# Side-chain replacements in a nanobody against a DUF1934 protein

A phenylalanine sits in a loop of the target, a DUF1934 domain-containing protein from a Clostridiaceae bacterium, beside strands rich in hydrophobic side chains. The binder is a nanobody directed at this site. All structures and binding effects described here come from computation, and none has been measured.

Target sequence: MKKENVSNTMNKSQQVIIHIISEQWVTGQVLEPMKFMTTGLLTHDEKNDEWTVSYDESEATGMTGTKTSLRLTKDGHVHFIRTGSVQMDVLFESGNHFLSQMETPFGLLDISILTNEVKGNLSEQGGELSLGYSLNVPQQEKISTKLNLTVAPKT

Starting nanobody: QVQLVESGGGLVQAGGSLRLSCTASGRTALISPMAWFRQAPGKERDRVSAITIAGGSTWYHDSVKGRFTISRDNAKNTVYLQMNSLKPEDTAVYYCAALSFSQLSILGDGTYWGQGTQVTVSS

Backbone model:
Amino acid sequence: MKKENVSNTMNKSQQVIIHIISEQWVTGQVLEPMKFMTTGLLTHDEKNDEWTVSYDESEATGMTGTKTSLRLTKDGHVHFIRTGSVQMDVLFESGNHFLSQMETPFGLLDISILTNEVKGNLSEQGGELSLGYSLNVPQQEKISTKLNLTVAPKT
Amino acid sequence: QVQLVESGGGLVQAGGSLRLSCTASGRTALISPMAWFRQAPGKERDRVSAITIAGGSTWYHDSVKGRFTISRDNAKNTVYLQMNSLKPEDTAVYYCAALSFSQLSILGDGTYWGQGTQVTVSS
């Protein structure tokens, strides 16, 4: 029987540089891509062989006081979590949708998000995450987004 | 990322009309739901009217229904509030607001505000 030693390294983290590109379009109109670069952590859950990219939001993203994490699951899905001043917990699974409600100064908005595409490949050398999704708000035009993260070790 | 500039306020007699304008700029202005708010001296800011991104749906506070009309011209990135049959109780600073869906945010929670424009309705 292989010895199952207790290891305090089940979660190994390293500092990374994260480049984020976000592209949006509304019915034939493509917005200029938003590009953002930040530092963060790449964490390996060795027990489950899952990778998490996390970073702090800032004034540049309008979410100061929020920590964002994206966990690439073993099945190739992305678990998107925000904690702090903005709170969110969403599983991106290609072909699935989820419903959410958001209270705003404009009233209560019912929001439906359809996941078009989830791709990810992460290792100790970093890698890439890609999410394609569409946001539907009743009586509004569909907003489509493609989010790409490129993760590289900070050296 | 959204900047809002209001105009069209002023002094008007009761029963008169004014049209407020709010011009939006920034990378997500075309996909923002927009609203008008007002704040009278010593009172809290109240939502007056709102309009969807494409302009297909509108909302009005009960106190202005039938008198005020919100509209938008997306070619000009401008939202209007046509105010008819004005009453002294409509006197307030009117603010334009936009909800921005940040490209890094799945659920938009960024609200942007204009500087406000004064509307005064005299008896």
């Amino acid at each position: 029987m292989k010895k199952e030693n207790v290891s305090n390294t089940m979660n190994k983290s390293q500092q990374v540089i994260i480049h984020i590109i976000s592209e949006q379009w509304v019915t034939g109109q493509v917005l200029e891509p938003m590009k953002f670069m930040t530092t963060g952590l790449l964490t390996h859950d060795e027990k489950n062989d899952e990778w998490t990219v996390s970073y702090d939001e800032s004034e540049a993203t309008g979410m100061t006081g929020t920590k964002t994490s994206l966990r690439l699951t073993k099945d190739g899905h992305v678990h998107f979590i925000r904690t702090g001043s903005v709170q969110m917990d969403v599983l991106f699974e290609s072909g699935n949708h989820f419903l959410s409600q958001m209270e705003t100064p404009f009233g209560l908005l019912d929001i439906s998000i359809l996941t078009n595409e989830v791709k990810g490949n992460l290792s100790e050398q970093g890698g890439e995450l890609s999410l394609g999704y569409s946001l539907n708000v009743p009586q509004q035009e569909k907003i489509s987004t493609k989010l790409n993260l490129t993760v590289a070790p900070k050296t | 990322q959204v900047q809002l500039v209001e105009s069209g306020g002023g002094l008007v007699q009761a029963g008169g009309s004014l049209r407020l304008s709010c011009t939006a700029s920034g990378r997500t202005a075309l996909i923002s739901p927009m609203a008008w708010f007002r704040q009278a001296p010593g009172k809290e800011r109240d939502r007056v009217s709102a309009i969807t991104i494409a302009g297909g749906s509108t909302w009005y506070h009960d106190s202005v229904k039938g008198r005020f009309t919100i509209s938008r011209d997306n070619a000009k990135n401008t939202v209007y509030l046509q105010m008819n049959s004005l009453k002294p109780e409509d006197t307030a600073v009117y603010y334009c607001a936009a909800l921005s869906f940040s490209q890094l945010s799945i659920l938009g929670d960024g609200t942007y505000w204009g500087q406000g424009t004064q509307v005064t309705v005299s008896s």

Numbering is sequential along each chain and follows no antibody convention. Initially, the binder's Ala35, Arg47 and Leu99 surround that phenylalanine, the target's Phe106, while CDR3 extends across the strands. Each trial modifies the incumbent, the best design so far.

## 1. Leu99Asn and Thr111Ser

The variant carrying Leu99Asn and Thr111Ser in CDR3 is predicted to bind on par with the incumbent. Asn99 keeps the leucine's contacts with the target's Met102 and Thr104 but leaves Phe106, and Ser111 gives up the target's Pro105. Both new side chains hydrogen-bond to the backbone of the target's Glu103, which may offset the lost packing. Neither is retained.

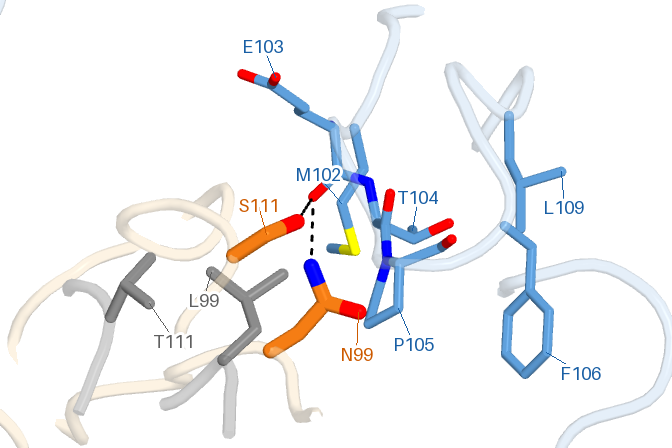
Leu99Asn and Thr111Ser near the target's Met102 to Phe106, with old side chains in gray, new ones in orange and target residues in blue. Each close-up shows one of several predicted models, with close polar atoms joined by dashes; only those that persist from model to model count as bonds in the text.

## 2. Leu99Phe and Phe101Leu

Leu99Phe with Phe101Leu produces looser predicted binding than the incumbent. The original Leu99 lies against the target's Met102, Thr104 and Phe106, and Phe101 against its Leu135, Val137 and Ile143. The variant cannot be placed reliably, so contacts offer no explanation, and the pair is discarded.

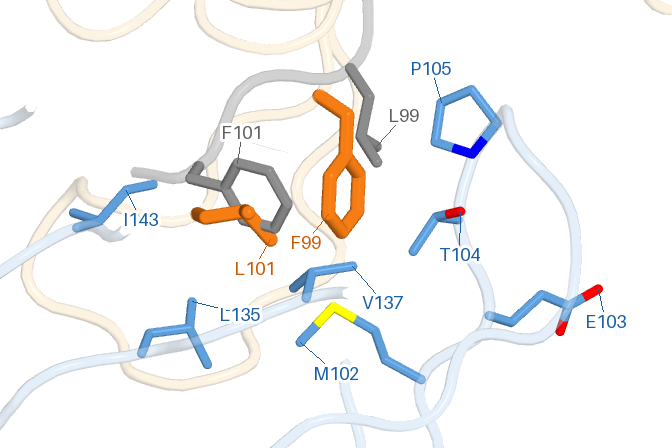
Leu99Phe and Phe101Leu with the target's Met102, Thr104, Leu135, Val137 and Ile143.

## 3. Leu99Met and Ile106Leu

With Leu99Met and Ile106Leu, the predicted interface is likely worse than the incumbent's. The binder's Ile106, in CDR3, originally rests among the target's Phe80, Met88, Phe92 and Tyr133. Both replacements preserve hydrophobicity, so shape may matter, but the modelled complex is too uncertain to implicate either. Both are dropped.

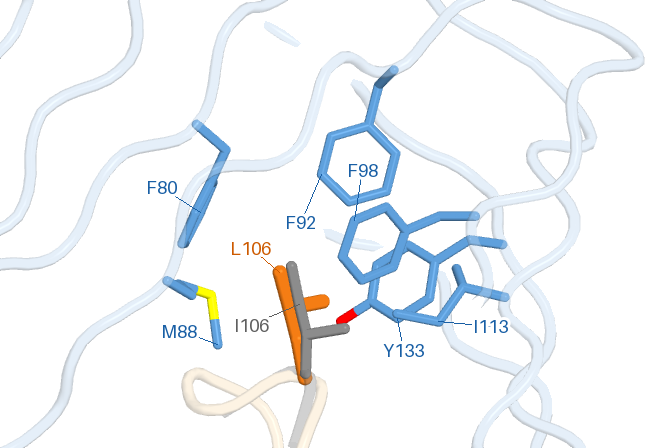
Ile106Leu with the target's Phe80, Met88, Phe92 and Tyr133.

## 4. Ile31Val

The Ile31Val variant is predicted to bind more strongly than the incumbent. In CDR1, the isoleucine touches the target's Val26, Leu31 and Ile143; the valine keeps Leu31 and exchanges the others for Gln24. The binder's Leu30 also reaches the target's Leu31. The shorter side chain may let CDR1 settle differently, though the contacts show no obvious gain. This design becomes the incumbent.

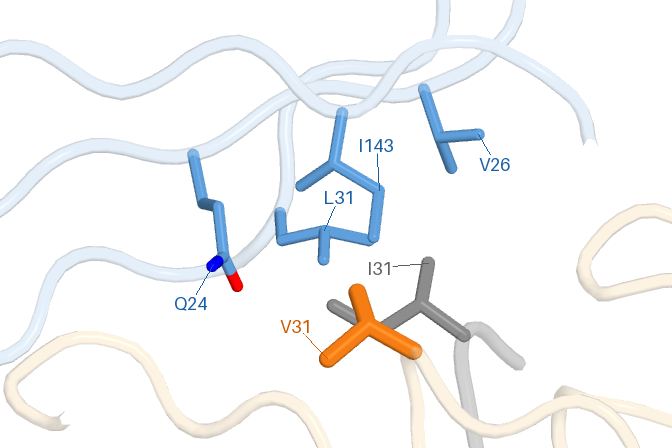
Ile31Val with the target's Gln24, Val26, Leu31 and Ile143.

## 5. Val31Ile and Gln103Tyr

Val31Ile with Gln103Tyr gives looser predicted binding. The restored isoleucine loses the target's Gln24. In CDR3, Gln103 lies against the target's Gln24 and Met34 and hydrogen-bonds to Ser22 and the Glu32 backbone. Tyr103 keeps Met34, meets Leu147 and bonds instead to Tyr55 and Glu57. The pose shifts, and the binder's Leu104 leaves the target's Met34 and Thr61. The ring may displace CDR3, but the reversion could also contribute. Neither is kept.

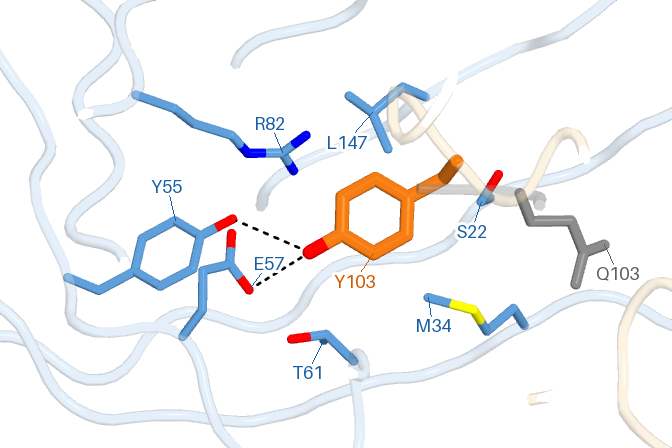
Gln103Tyr with the target's Ser22, Met34, Tyr55, Glu57 and Leu147.

## 6. Gly56Arg and Ile106Phe

The interface predicted for Gly56Arg with Ile106Phe is likely worse than the incumbent's. In CDR2, the backbone of Gly56 hydrogen-bonds to the target's Glu141, which the arginine only grazes despite their opposite charges. The binder's new Phe106 abandons the target's Phe80, Met88 and Tyr133 for Met34 and Thr61, suggesting that the ring does not fit the isoleucine's place. Either loss could be responsible, and both replacements are discarded.

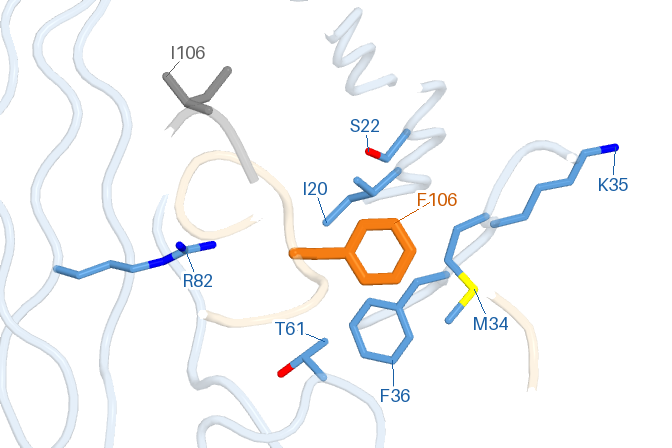
Ile106Phe, with the old binder overlaid on the new pose, near the target's Met34, Phe36 and Thr61.

## 7. Pro33Arg

The Pro33Arg variant binds more strongly than the incumbent in the prediction. This CDR1 proline touches the target's Gln140, whereas the arginine lies against its Phe106 and Leu109 and hydrogen-bonds to the Pro138 backbone. A long side chain with a polar tip can thus bridge two target loops, a plausible source of the gain. The pose shifts, Val31 loses its earlier contacts, and the binder's Arg47 bonds to the target's Phe106 backbone. Arg33 is carried forward.

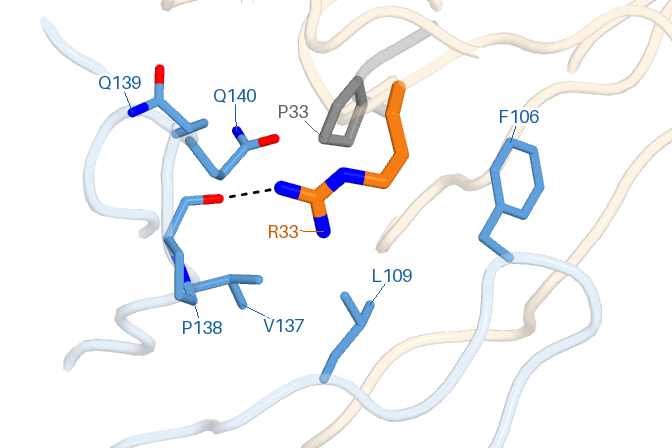
Pro33Arg with the target's Phe106, Leu109, Pro138 and Gln140.

## 8. Phe101Tyr

Phe101Tyr produces looser predicted binding than the incumbent. The ring stays against the target's Leu135, Val137 and Ile143 but trades Met102 for Gln140, and the binder's Arg33 loses the target's Leu109. The added hydroxyl makes no hydrogen bond to the target, so in this pose it may be buried without compensation. Phenylalanine stays.

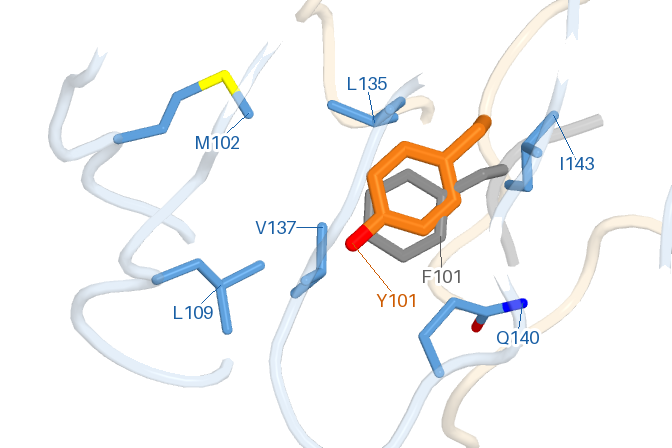
Phe101Tyr with the target's Met102, Leu135, Val137, Gln140 and Ile143.

## 9. Leu104Ile

For Leu104Ile, the predicted interface is likely equal to the incumbent's. The leucine touches the target's Phe36, and the isoleucine adds Met34. This patch seems to accept either branching pattern, and the replacement is not adopted.

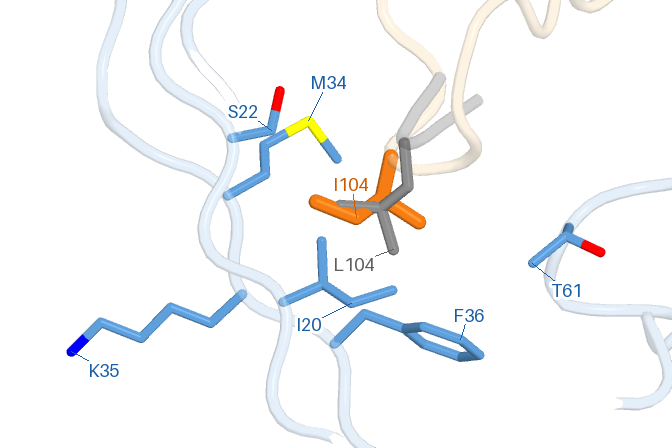
Leu104Ile with the target's Met34 and Phe36.

## 10. Phe101Asp and Ser105Gly

The variant with Phe101Asp and Ser105Gly is predicted to bind more weakly than the incumbent. Of the ring's target partners, Asp101 keeps only Leu135, losing Met102, Val137 and Ile143. Gly105 gives up the serine's contact with the target's Met63 and merely brushes other residues. A short, charged group probably suits this hydrophobic patch poorly, and glycine may also loosen CDR3. Both are dropped.

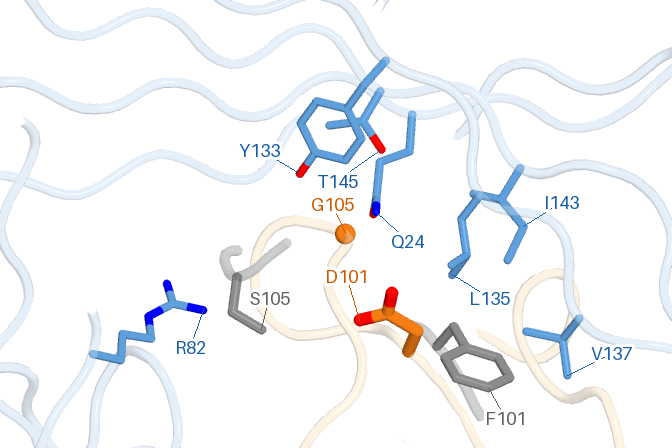
Phe101Asp and Ser105Gly with the target's Tyr133, Leu135, Val137 and Ile143.

## 11. Ser105Thr and Leu107Phe

Ser105Thr with Leu107Phe yields predicted binding equivalent to the incumbent's. Threonine preserves the contact with the target's Met63. Phe107 keeps the leucine's target partners, Met88, Ile111 and Ile113, and adds Phe98, while the binder's Ile106 loses the target's Phe80. There appears to be room for a ring, but no net benefit, and the incumbent stands.

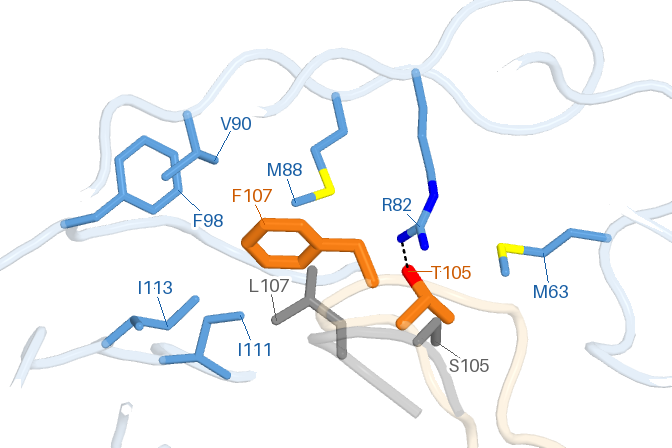
Ser105Thr and Leu107Phe with the target's Met63, Met88, Phe98, Ile111 and Ile113.

## 12. Ala97Val

With Ala97Val, the predicted interface is likely no different in quality. Both side chains, at the base of CDR3, touch the target's Phe106, and the binder's Ala50 now does too. Extra bulk around this already enclosed ring apparently adds little, so alanine remains.

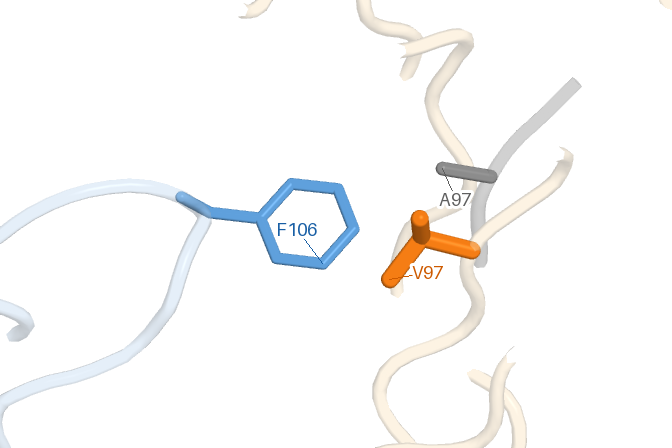
Ala97Val with the target's Phe106.

## 13. Val31Ile and Asp109Ile

The variant combining Val31Ile and Asp109Ile is predicted to bind more strongly than the incumbent. Either residue at binder position 31 only grazes the target's Gln140. In CDR3, Asp109 has no lasting target contact, whereas Ile109 nestles against the target's Met102, Leu109 and Leu135. The pose shifts: Gln103 gains the target's Gln24, Met34 and Glu32 backbone, while Arg33 loses the target's Leu109 and Ile106 its Phe92 and Tyr133. Covering hydrophobic surface with Ile109 is the likelier explanation, although it is not tested alone. Both replacements are carried forward.

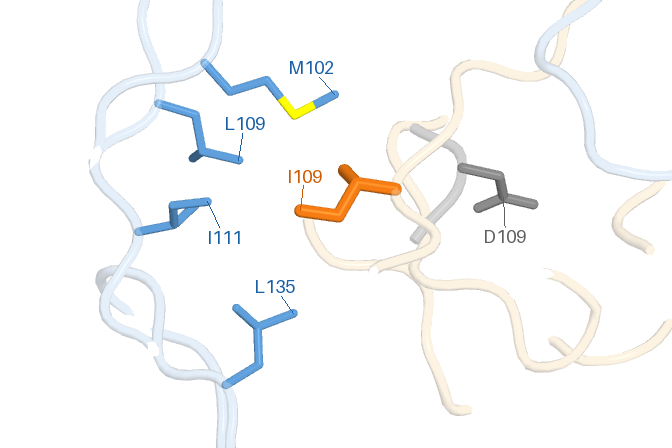
Asp109Ile with the target's Met102, Leu109, Ile111 and Leu135.

## 14. Arg27Met

Arg27Met produces equivalent predicted binding. Both residues lie against the target's Met34 from CDR1, which suggests that the contact needs the aliphatic chain more than the charge. Arginine is retained.

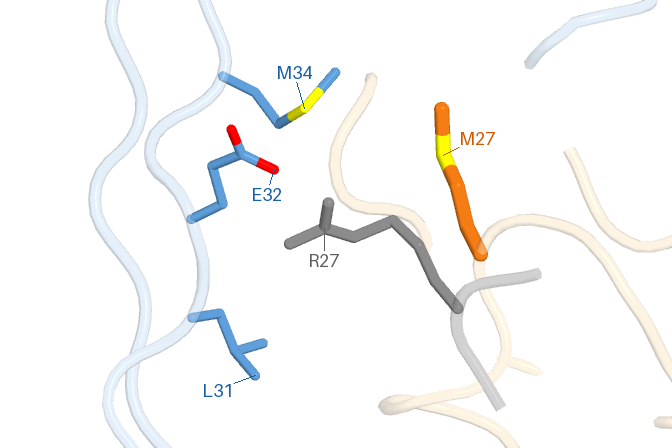
Arg27Met with the target's Leu31, Glu32 and Met34.

## 15. Phe101Tyr and Tyr112Ser

The predicted interface for Phe101Tyr with Tyr112Ser is likely better than the incumbent's. Tyr101 keeps the ring's contacts with the target's Leu135, Val137, Gln140 and Ile143 and adds hydrogen bonds to the backbone of Leu135, Val137 and Glu141. Neither residue at binder position 112 holds a steady target contact. The binder's Leu30 and Ser32 engage the target's Gln140, and Gln103 bonds to its Gln24, while Ser105 loses a bond to its Arg82. Unlike in trial 8, the hydroxyl finds partners, perhaps because of the intervening shift in pose, though an indirect effect of Ser112 cannot be excluded. Both are kept.

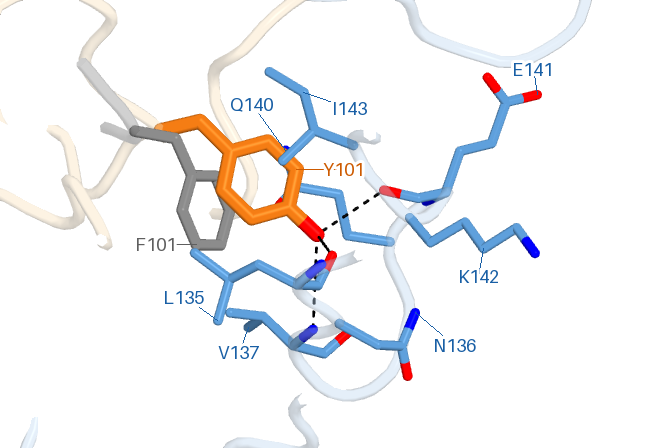
Phe101Tyr with the target's Leu135, Val137, Gln140, Glu141 and Ile143.

## The resulting design

The design from trial 15 is the best overall, with a confidently modelled interface and predicted binding far better than at the start. It carries Pro33Arg, Phe101Tyr, Asp109Ile and Tyr112Ser, position 31 having returned to isoleucine.

Final nanobody: QVQLVESGGGLVQAGGSLRLSCTASGRTALISRMAWFRQAPGKERDRVSAITIAGGSTWYHDSVKGRFTISRDNAKNTVYLQMNSLKPEDTAVYYCAALSYSQLSILGIGTSWGQGTQVTVSS

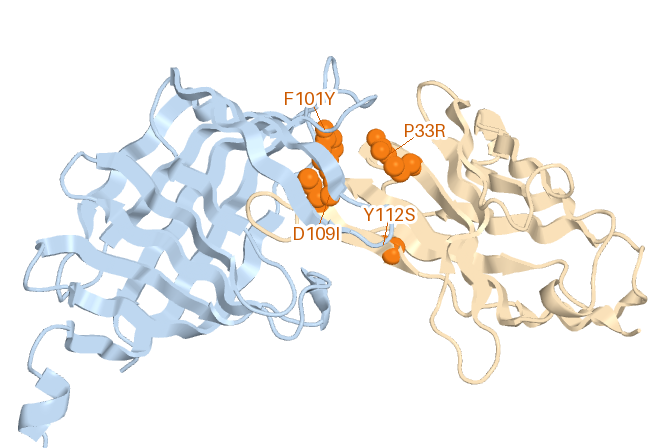
The final complex, with the target in pale blue, the binder in pale orange and side chains that differ from the start as orange spheres.

## What the target asks of a binder

The predictions favor enclosing the target's Pro105 and Phe106 with the binder's Ala35, Phe37, Arg47, Ala97, Leu99 and Trp113, together with an arginine at 33 that also reaches the target's Pro138 backbone. Across the strands they favor hydrophobic CDR3 side chains: isoleucine at 106 and leucine or phenylalanine at 107 for the surface around the target's Phe80 and Tyr133, and probably isoleucine at 109 for its Met102, Leu109 and Leu135. Binder position 101 suits an aromatic ring, with tyrosine favored only in the setting where it bonds to the target backbone. Glutamine at 103 supplies hydrogen bonds near the target's Gln24.

The predictions argue against an unpaired hydroxyl at 101 and, less firmly because these come in pairs, against leucine or aspartate at 101, rings at 99, 103 or 106, and loss of Gly56. The alternatives tried at binder positions 27, 97 and 104 bring no predicted gain.